The starting design was a 68-residue helical minibinder that rested its first and third helices against a DUF1643 domain-containing protein from Alphaproteobacteria.

Target sequence: MITKADAILSDCENYRFFLERSWDDDLPKLPACMLNPSTGDADEDDPTIRRLTHFAKRWGYGGLAIVNLYPLRASEPSVMWASDKRSHDDNDQWLDAIIVVAKNSGNKLLIAWGNDGAWEGEADQFIQRVKKCSKTVELVTLGKTGHSNPRHPMARGRGRVADDQNMEAW

Starting binder sequence: MKKKRRSRFKILVRLFPQLLPEAAEKNPELYKELFKAFQSFIDINKKGKTFSQKEVTDFLKKFLEKLQ

Here is the predicted structure of the unmutated complex.
């Protein structure tokens, strides 16, 4: 059961820079970078967050700490891609913060943005940011897609992530 | 059950201890400086100041810059 749920939203609420969940304060939070946030409330879980919670619990974590390549809140990636305002200058500090969190919580940082993360080079930029900021943080995945991108927790069809998926190195 | 108020302060309170080990490794004076900045942030909040998202993000930026 989740005992803490919080988020950092922009003042206009169109952007989410950080999402936190906790169910065991004695265990580290799983740090993760996703494609973009959903439009759900900060204290209610969408299917993606429920899926990430499942894996985090299975892997021995006590919570989630989530940032995004694009901070624009959208119900589907297509809504985000239609916007010319999907980026936000304030997102970078949260991308930097998640790397430090990973460094101090076991050196694992989950990436799970799916194939869409490669579209504008934001995925490659984040990977380079991690390498620049730390030599010890290891990028991990829920496996890779057929296009060699990290799988999204809600990947469909033949790319579906199994319930017993182990953490895989990038 | 649901609340509309932002818990921005509480997120920083939870995040700051996760960042402090790096400061302590860099040097004791950096650790003391960042701890004092964090304490000042708490004291302002206790006086009833709420923080905008921008204020929280700017505080985080300054903190992370000192870790460089």
């Amino acid at each position: 059961m989740i005992t803490k749920a919080d988020a950092i939203l922009s003042d206009c609420e169109n952007y989410r820079f950080f999402l936190e969940r906790s169910w065991d304060d004695d265990l580290p939070k799983l740090p993760a970078c996703m494609l973009n946030p959903s439009t759900g409330d900060a204290d209610e879980d969408d299917p993606t967050i429920r899926r990430l919670t499942h894996f985090a619990k299975r892997w021995g974590y006590g919570g989630l700490a989530i940032v995004n390549l694009y901070p624009l809140r959208a119900s589907e990636p297509s809504v985000m891609w239609a916007s010319d305002k999907r980026s936000h200058d304030d997102n970078d500090q949260w991308l930097d913060a998640i790397i430090v969190v990973a460094k101090n919580s076991g050196n694992k940082l989950l990436i799970a943005w799916g194939n869409d993360g490669a579209w504008e080079g934001e995925a490659d930029q984040f990977i380079q940011r991690v390498k620049k900021c730390s030599k010890t943080v290891e990028l991990v995945t829920l496996g890779k897609t057929g296009h060699s991108n990290p799988r999204h927790p809600m990947a469909r069809g033949r790319g579906r992530v199994a319930d017993d998926q182990n953490m895989e190195a990038w | 059950m649901k609340k509309k108020r932002r818990s921005r302060f509480k997120i920083l309170v939870r995040l700051f201890p996760q960042l402090l080990p790096e400061a302590a490794e860099k040097n004791p004076e950096l650790y003391k400086e960042l701890f004092k900045a964090f304490q000042s942030f708490i004291d302002i909040n206790k006086k009833g100041k709420t923080f905008s998202q921008k204020e929280v993000t700017d505080f985080l930026k300054k903190f992370l810059e000192k870790l460089q």

The binder's first helix crossed the target's strands, offering basic side chains to target Asp6, Asp11 and Glu20. Its third helix lay along a target helix bearing Asp90, Gln93 and Trp94. All structures were modelled, and effects on binding were predicted from those models rather than measured.

The first trial, E22V, removed a binder glutamate that formed a salt bridge with target Lys103. The variant ranked better and became the running best. Val22 only grazed target Val100 and Lys103, but binder Lys4 now paired with target Glu13, and binder Lys10 met target Asp6. The benefit may have come from a resettling of the helix.

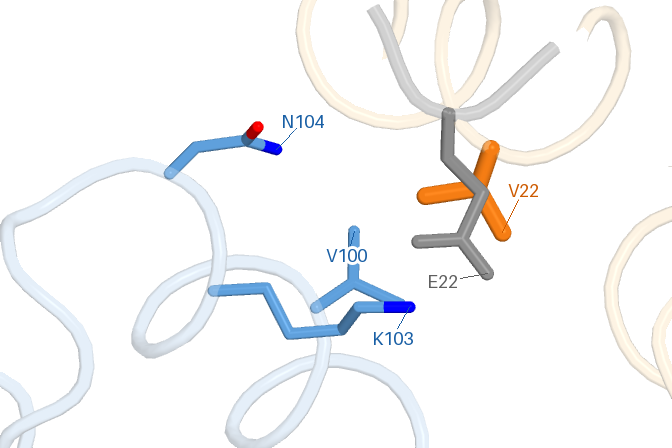
E22V is shown with the old side chain gray, the new one orange, and target Val100, Lys103 and Asn104 blue. The close-ups each come from a single predicted structure, whose polar contacts are dashed; the text counts only contacts that most of the models share.

In trial 2, K61H replaced a lysine lying against target Gln93. Predicted affinity was lower, so the lysine stayed. Histidine still touched Gln93, and the contacts offered no clear explanation.

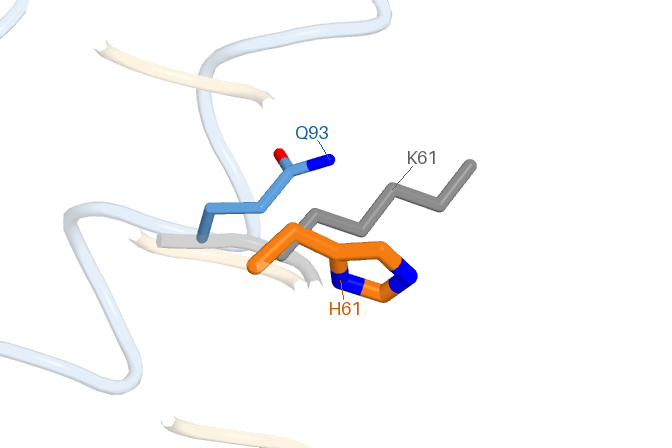
K61H is shown beside target Gln93.

Trial 3, K10E/L19A, changed the residues touching target Asp6 and Val100, respectively. It ranked far worse and was dropped. No reliable pose emerged, but glutamate could have repelled Asp6, and alanine could have left Val100 poorly covered.

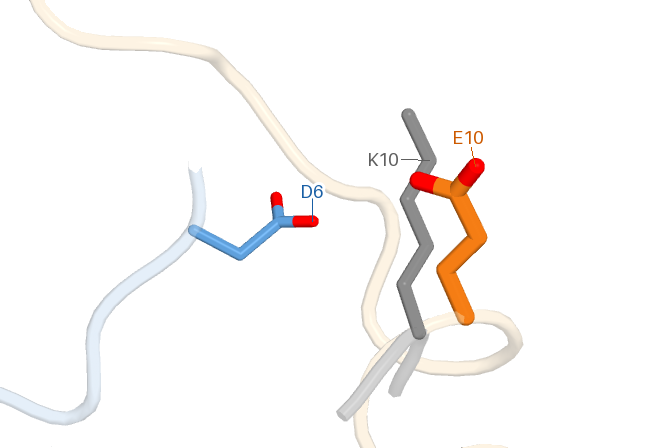
K10E is shown near target Asp6, with the variant laid onto the earlier pose.

Binder Arg14 formed salt bridges with target Asp6 and Glu20, while lying close to target Lys4 and Lys29. Trial 4 reversed its charge with R14E. Predicted affinity was far lower, and arginine was retained. The variant could not be placed with confidence, suggesting that pairing with the two acids mattered more than any repulsion from the lysines.

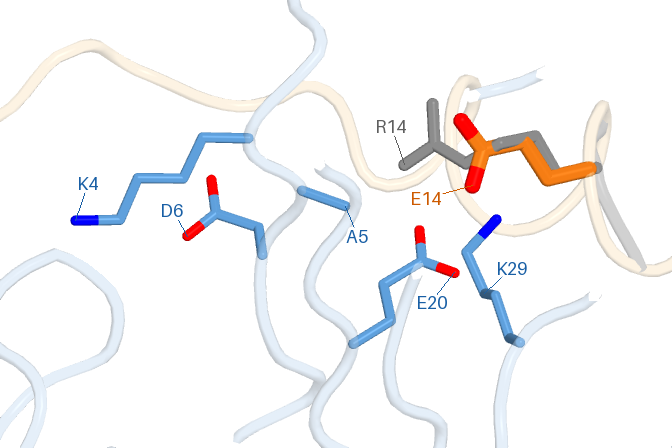
R14E is shown among target Lys4, Asp6, Glu20 and Lys29.

Trial 5 combined K61R/L64I. Both original residues touched target Gln93, and the leucine also reached target Asp96 and Ala97. The pair ranked worse and was set aside. Its pose was uncertain; since charge and hydrophobicity were preserved, side-chain shape may have mattered at either site.

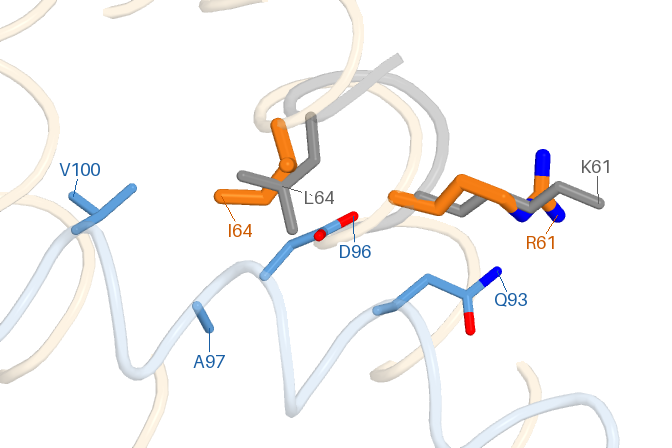
K61R and L64I are shown with target Gln93, Asp96, Ala97 and Val100.

In trial 6, K4R/K54W replaced lysines that paired with target Glu13 and Asp90, respectively. Predicted affinity was much lower, leaving the running best unchanged. There was no dependable pose to inspect. Arginine preserved a positive charge, so the bulky, neutral tryptophan was the likelier cause, although it was not tested alone.

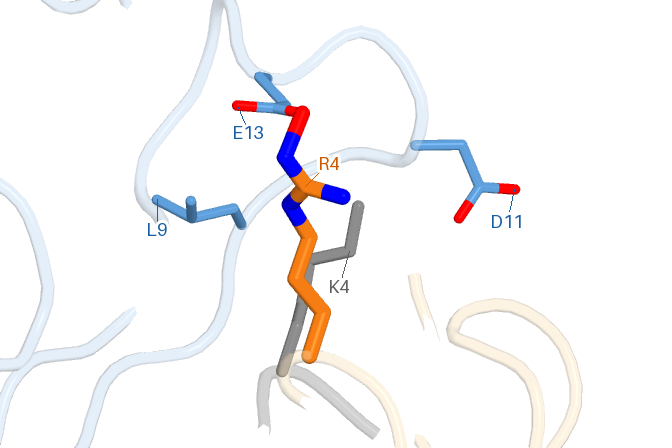
K4R is shown near target Leu9, Asp11 and Glu13.

Trial 7, L60Q, altered a leucine nestled against target Gln93 and Trp94. This ranked far worse, and leucine remained. The model found no convincing placement. A polar amide was probably a poor substitute for hydrocarbon beside the tryptophan ring, where it would shed water without an assured hydrogen-bond partner.

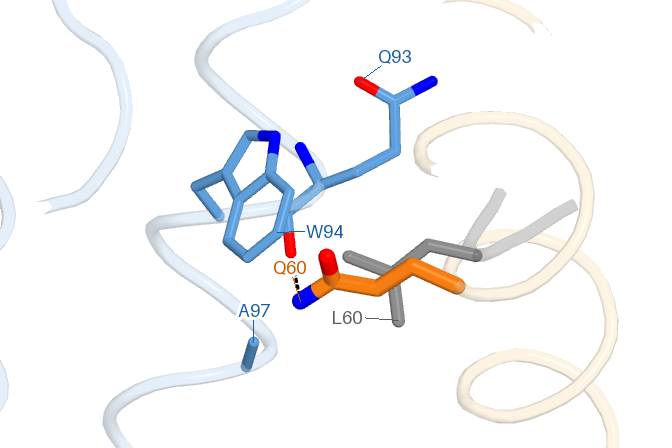
L60Q is shown with target Gln93, Trp94 and Ala97.

Trial 8 introduced K10R/S52T, at a lysine touching target Asp6 and a loop serine just brushing target Asp11. Predicted affinity was higher, and both replacements were carried forward. Arg10 added a salt bridge to Asp6, Thr52 remained peripheral, and binder Leu60 regained contact with target Ala97. Arginine's broad guanidinium group suits a carboxylate, making the bridge a plausible, though unisolated, source of the gain.

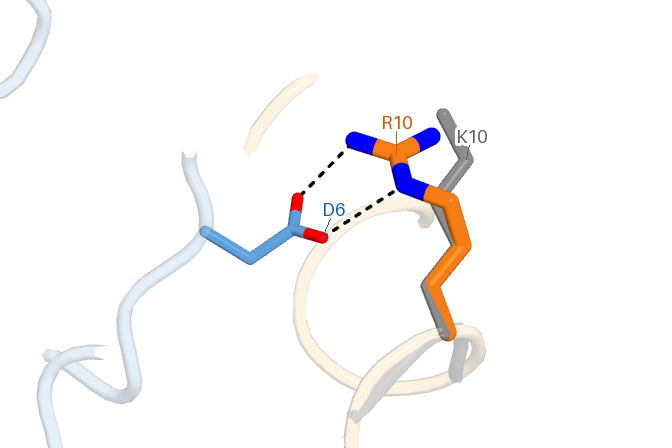
K10R is shown beside target Asp6.

In trial 9, K3M/L19W replaced a lysine paired with target Asp43 and the leucine on target Val100. The variant ranked much worse and was discarded. Met3 lay against target Ala7, Leu9 and Asp43, Trp19 still met Val100, and binder Leu64 lost target Gln93. The added packing may not have repaid the lost salt bridge, or tryptophan may have fitted less well than leucine.

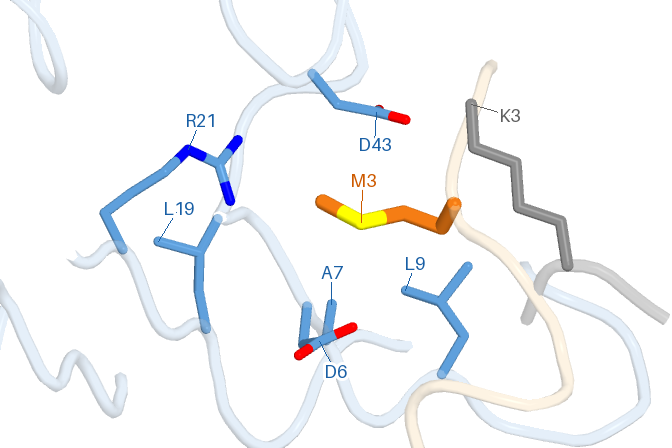
K3M is shown near target Ala7, Leu9 and Asp43, with the old binder laid onto the new pose.

Trial 10, L19I/Q53R, changed the same leucine along with a glutamine that touched target Leu9, Ser10 and Phe17 and hydrogen-bonded to target Asp90. Predicted affinity was far lower, and neither replacement was kept. The pose was unresolved. Arginine might have been too large for the glutamine's site, despite the nearby acid, and isoleucine might also have contributed.

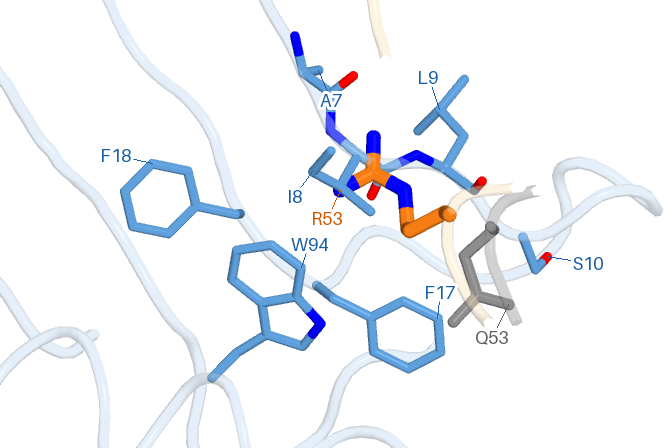
Q53R is shown near target Leu9, Ser10 and Phe17, with the variant laid onto the earlier pose.

Trial 11 applied L19Q/Q53D to those same partners of target Val100 and Asp90. It ranked far worse than the running best, which stood. Again no trustworthy pose was obtained. Aspartate could have been repelled by target Asp90 and Asp11, while glutamine offered a polar group to the nonpolar Val100.

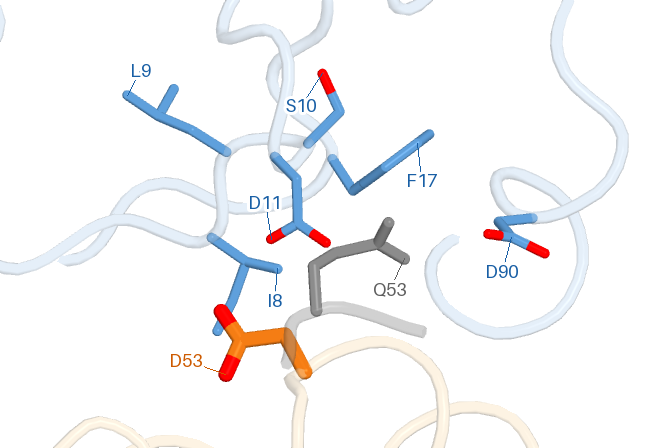
Q53D is shown near target Asp11, Phe17 and Asp90, with the variant laid onto the earlier pose.

Trial 12 made K4R/I11V. The lysine paired with target Glu13, and the isoleucine touched target Asp6, Ala7, Ile8, Phe18 and Trp94. With higher predicted affinity, this became the running best. Arg4 bridged both Glu13 and target Asp41 and leaned on target Leu9, while the smaller Val11 kept Asp6, Ile8 and Phe18. Binder Leu15, Val22 and Glu25 gained contacts with target Trp94, Val100 and Lys103, respectively. Arginine's reach, a closer seating allowed by valine, or both could have helped. The result also strengthened the suspicion against K54W in trial 6.

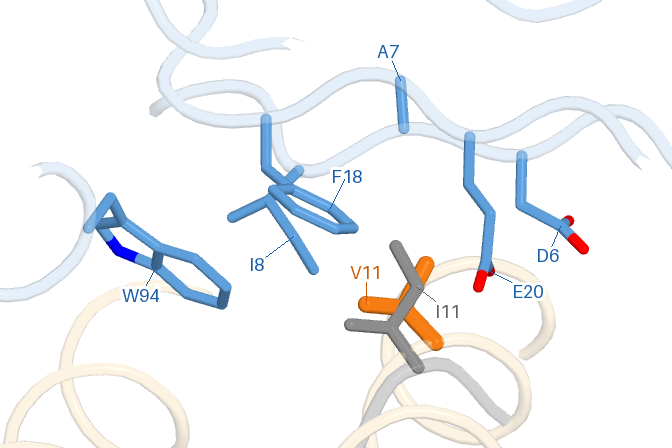
I11V is shown with target Asp6, Ala7, Ile8, Phe18 and Trp94.

In trial 13, T57F replaced a threonine that sat against target Asp90 and Gln93 and hydrogen-bonded to target Trp94. It ranked far worse and was not adopted. No pose was well supported. Phenylalanine lacked the hydroxyl for that bond and probably crowded the meeting of the two helices.

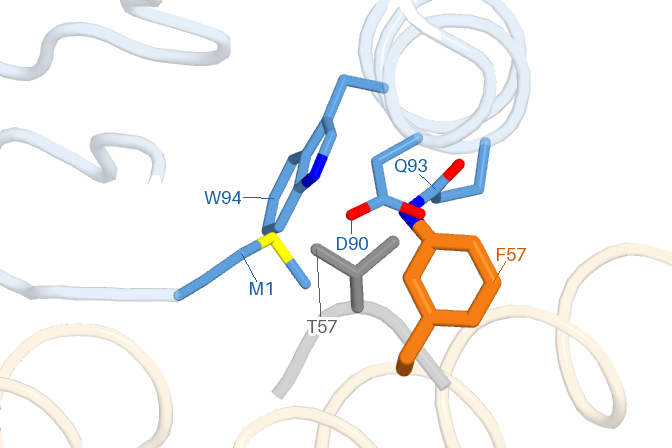
T57F is shown with target Asp90, Gln93 and Trp94.

Trial 14, R4Y/T52S, replaced the arginine spanning target Leu9, Glu13 and Asp41 and restored the serine near target Asp11. Predicted affinity was lower, so the running best held. Tyr4 touched target Leu9, Glu13 and Ala42 without salt bridges, Ser52 remained marginal, and binder Ser7 lost a hydrogen bond to the backbone of target Ala7. Losing the charge between two acids seemed the likeliest cost.

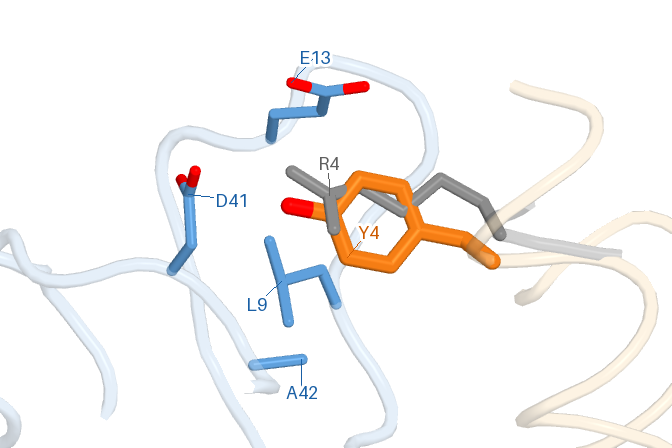
R4Y is shown among target Leu9, Glu13, Asp41 and Ala42.

Binder Arg8 lay on target Ile8 and formed a salt bridge with target Asp11. Its replacement in trial 15, R8I, ranked much worse and was rejected. The binder's placement became uncertain. Isoleucine could supply hydrocarbon for Ile8, but presumably could not make up for the missing charge pair.

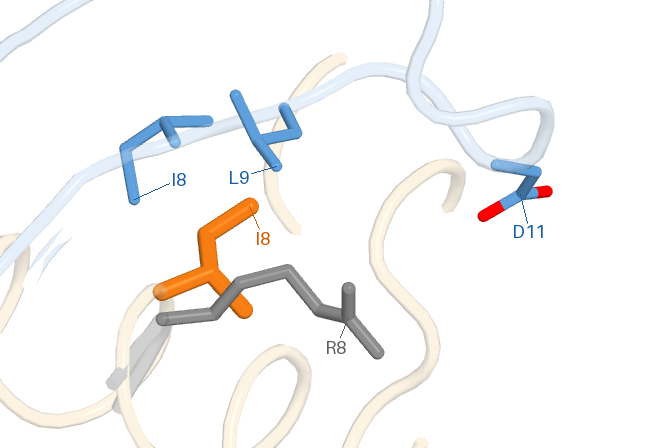
R8I is shown with target Ile8, Leu9 and Asp11.

Trial 16, R10T/L19I, altered the arginine bridging target Asp6 and the leucine covering target Val100. Predicted affinity was far lower, and both earlier residues stayed. Thr10 scarcely reached Asp6, and binder Ser7 lost packing there and its hydrogen bond to target Ala7, whereas Ile19 still touched Val100. This pointed to a loosened hold around Asp6, without clearing isoleucine.

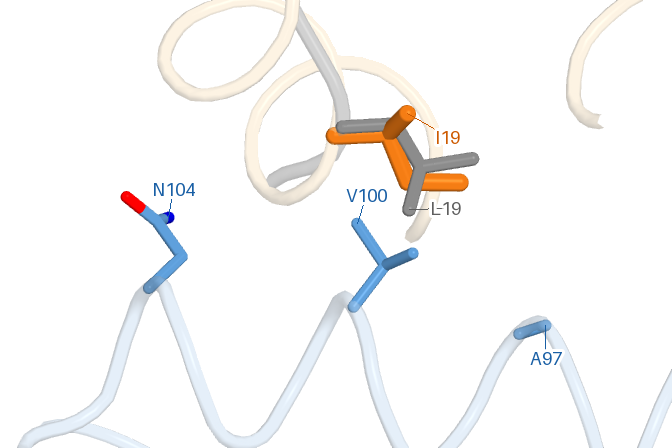
L19I is shown with target Ala97, Val100 and Asn104.

In trial 17, K2S/P21K replaced a lysine that by then had no consistent target contact and a proline touching target Asn104. The variant ranked far better and became the running best. Ser2 made no lasting contact, Lys21 still met Asn104, and binder Gln18 gained packing there, while the contacts that binder Leu15, Val22 and Glu25 had acquired disappeared. These changes did not explain so large a gain. Removing proline, which lacks a backbone amide hydrogen, may have favored the helix, but neither replacement was tested alone.

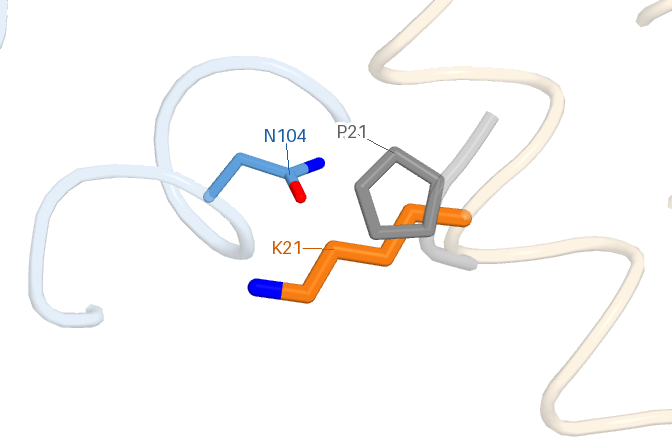
P21K is shown beside target Asn104.

Trial 18, Q18N/I42V, changed a glutamine that touched target Val101 and Asn104, with a backbone hydrogen bond to the latter, and a second-helix isoleucine with no regular target contact. Predicted affinity was essentially unchanged, and the running best was retained. Asn18 kept the backbone bond and added another hydrogen bond to Asn104 but lost Val101, perhaps an even exchange. Val42 stayed out of the interface.

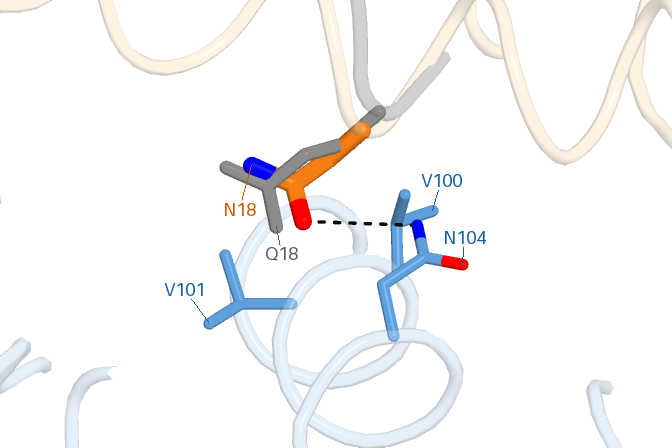
Q18N is shown with target Val100, Val101 and Asn104.

The best design overall came from trial 17. It carried K2S/K4R/K10R/I11V/P21K/E22V/S52T and ranked far better than the start, with a confidently modelled interface.

Final binder sequence: MSKRRRSRFRVLVRLFPQLLKVAAEKNPELYKELFKAFQSFIDINKKGKTFTQKEVTDFLKKFLEKLQ

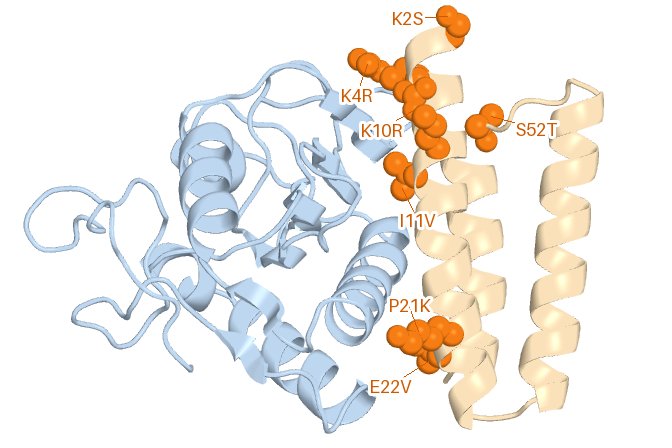
The final complex is shown with the target pale blue, the binder pale orange, and side chains differing from the start as orange spheres.

Against this target, the predictions favored a first helix that met the acidic strands and loops with positive charge: binder Lys3 at target Asp41 and Asp43, Arg4 at Glu13 and Asp41, Arg8 at Asp11, Arg10 at Asp6, and Arg14 at Asp6 and Glu20. They also favored aliphatic packing, with binder Val11 on target Ile8 and Phe18, Leu19 on Val100, and Leu60 on Trp94. Every variant lacking Leu19 ranked far worse, though each carried a second replacement. Around target Asp90 and Gln93, the preferred binder kept polar Gln53, small hydrogen-bonding Thr57, Lys54, Lys61 and Leu64, and near target Asn104 it had lysine in place of a helical proline. The clearest changes to avoid, each tested alone, were charge reversal at binder position 14, loss of the basic side chain at 8, aromatic bulk at 57 and a polar side chain at 60.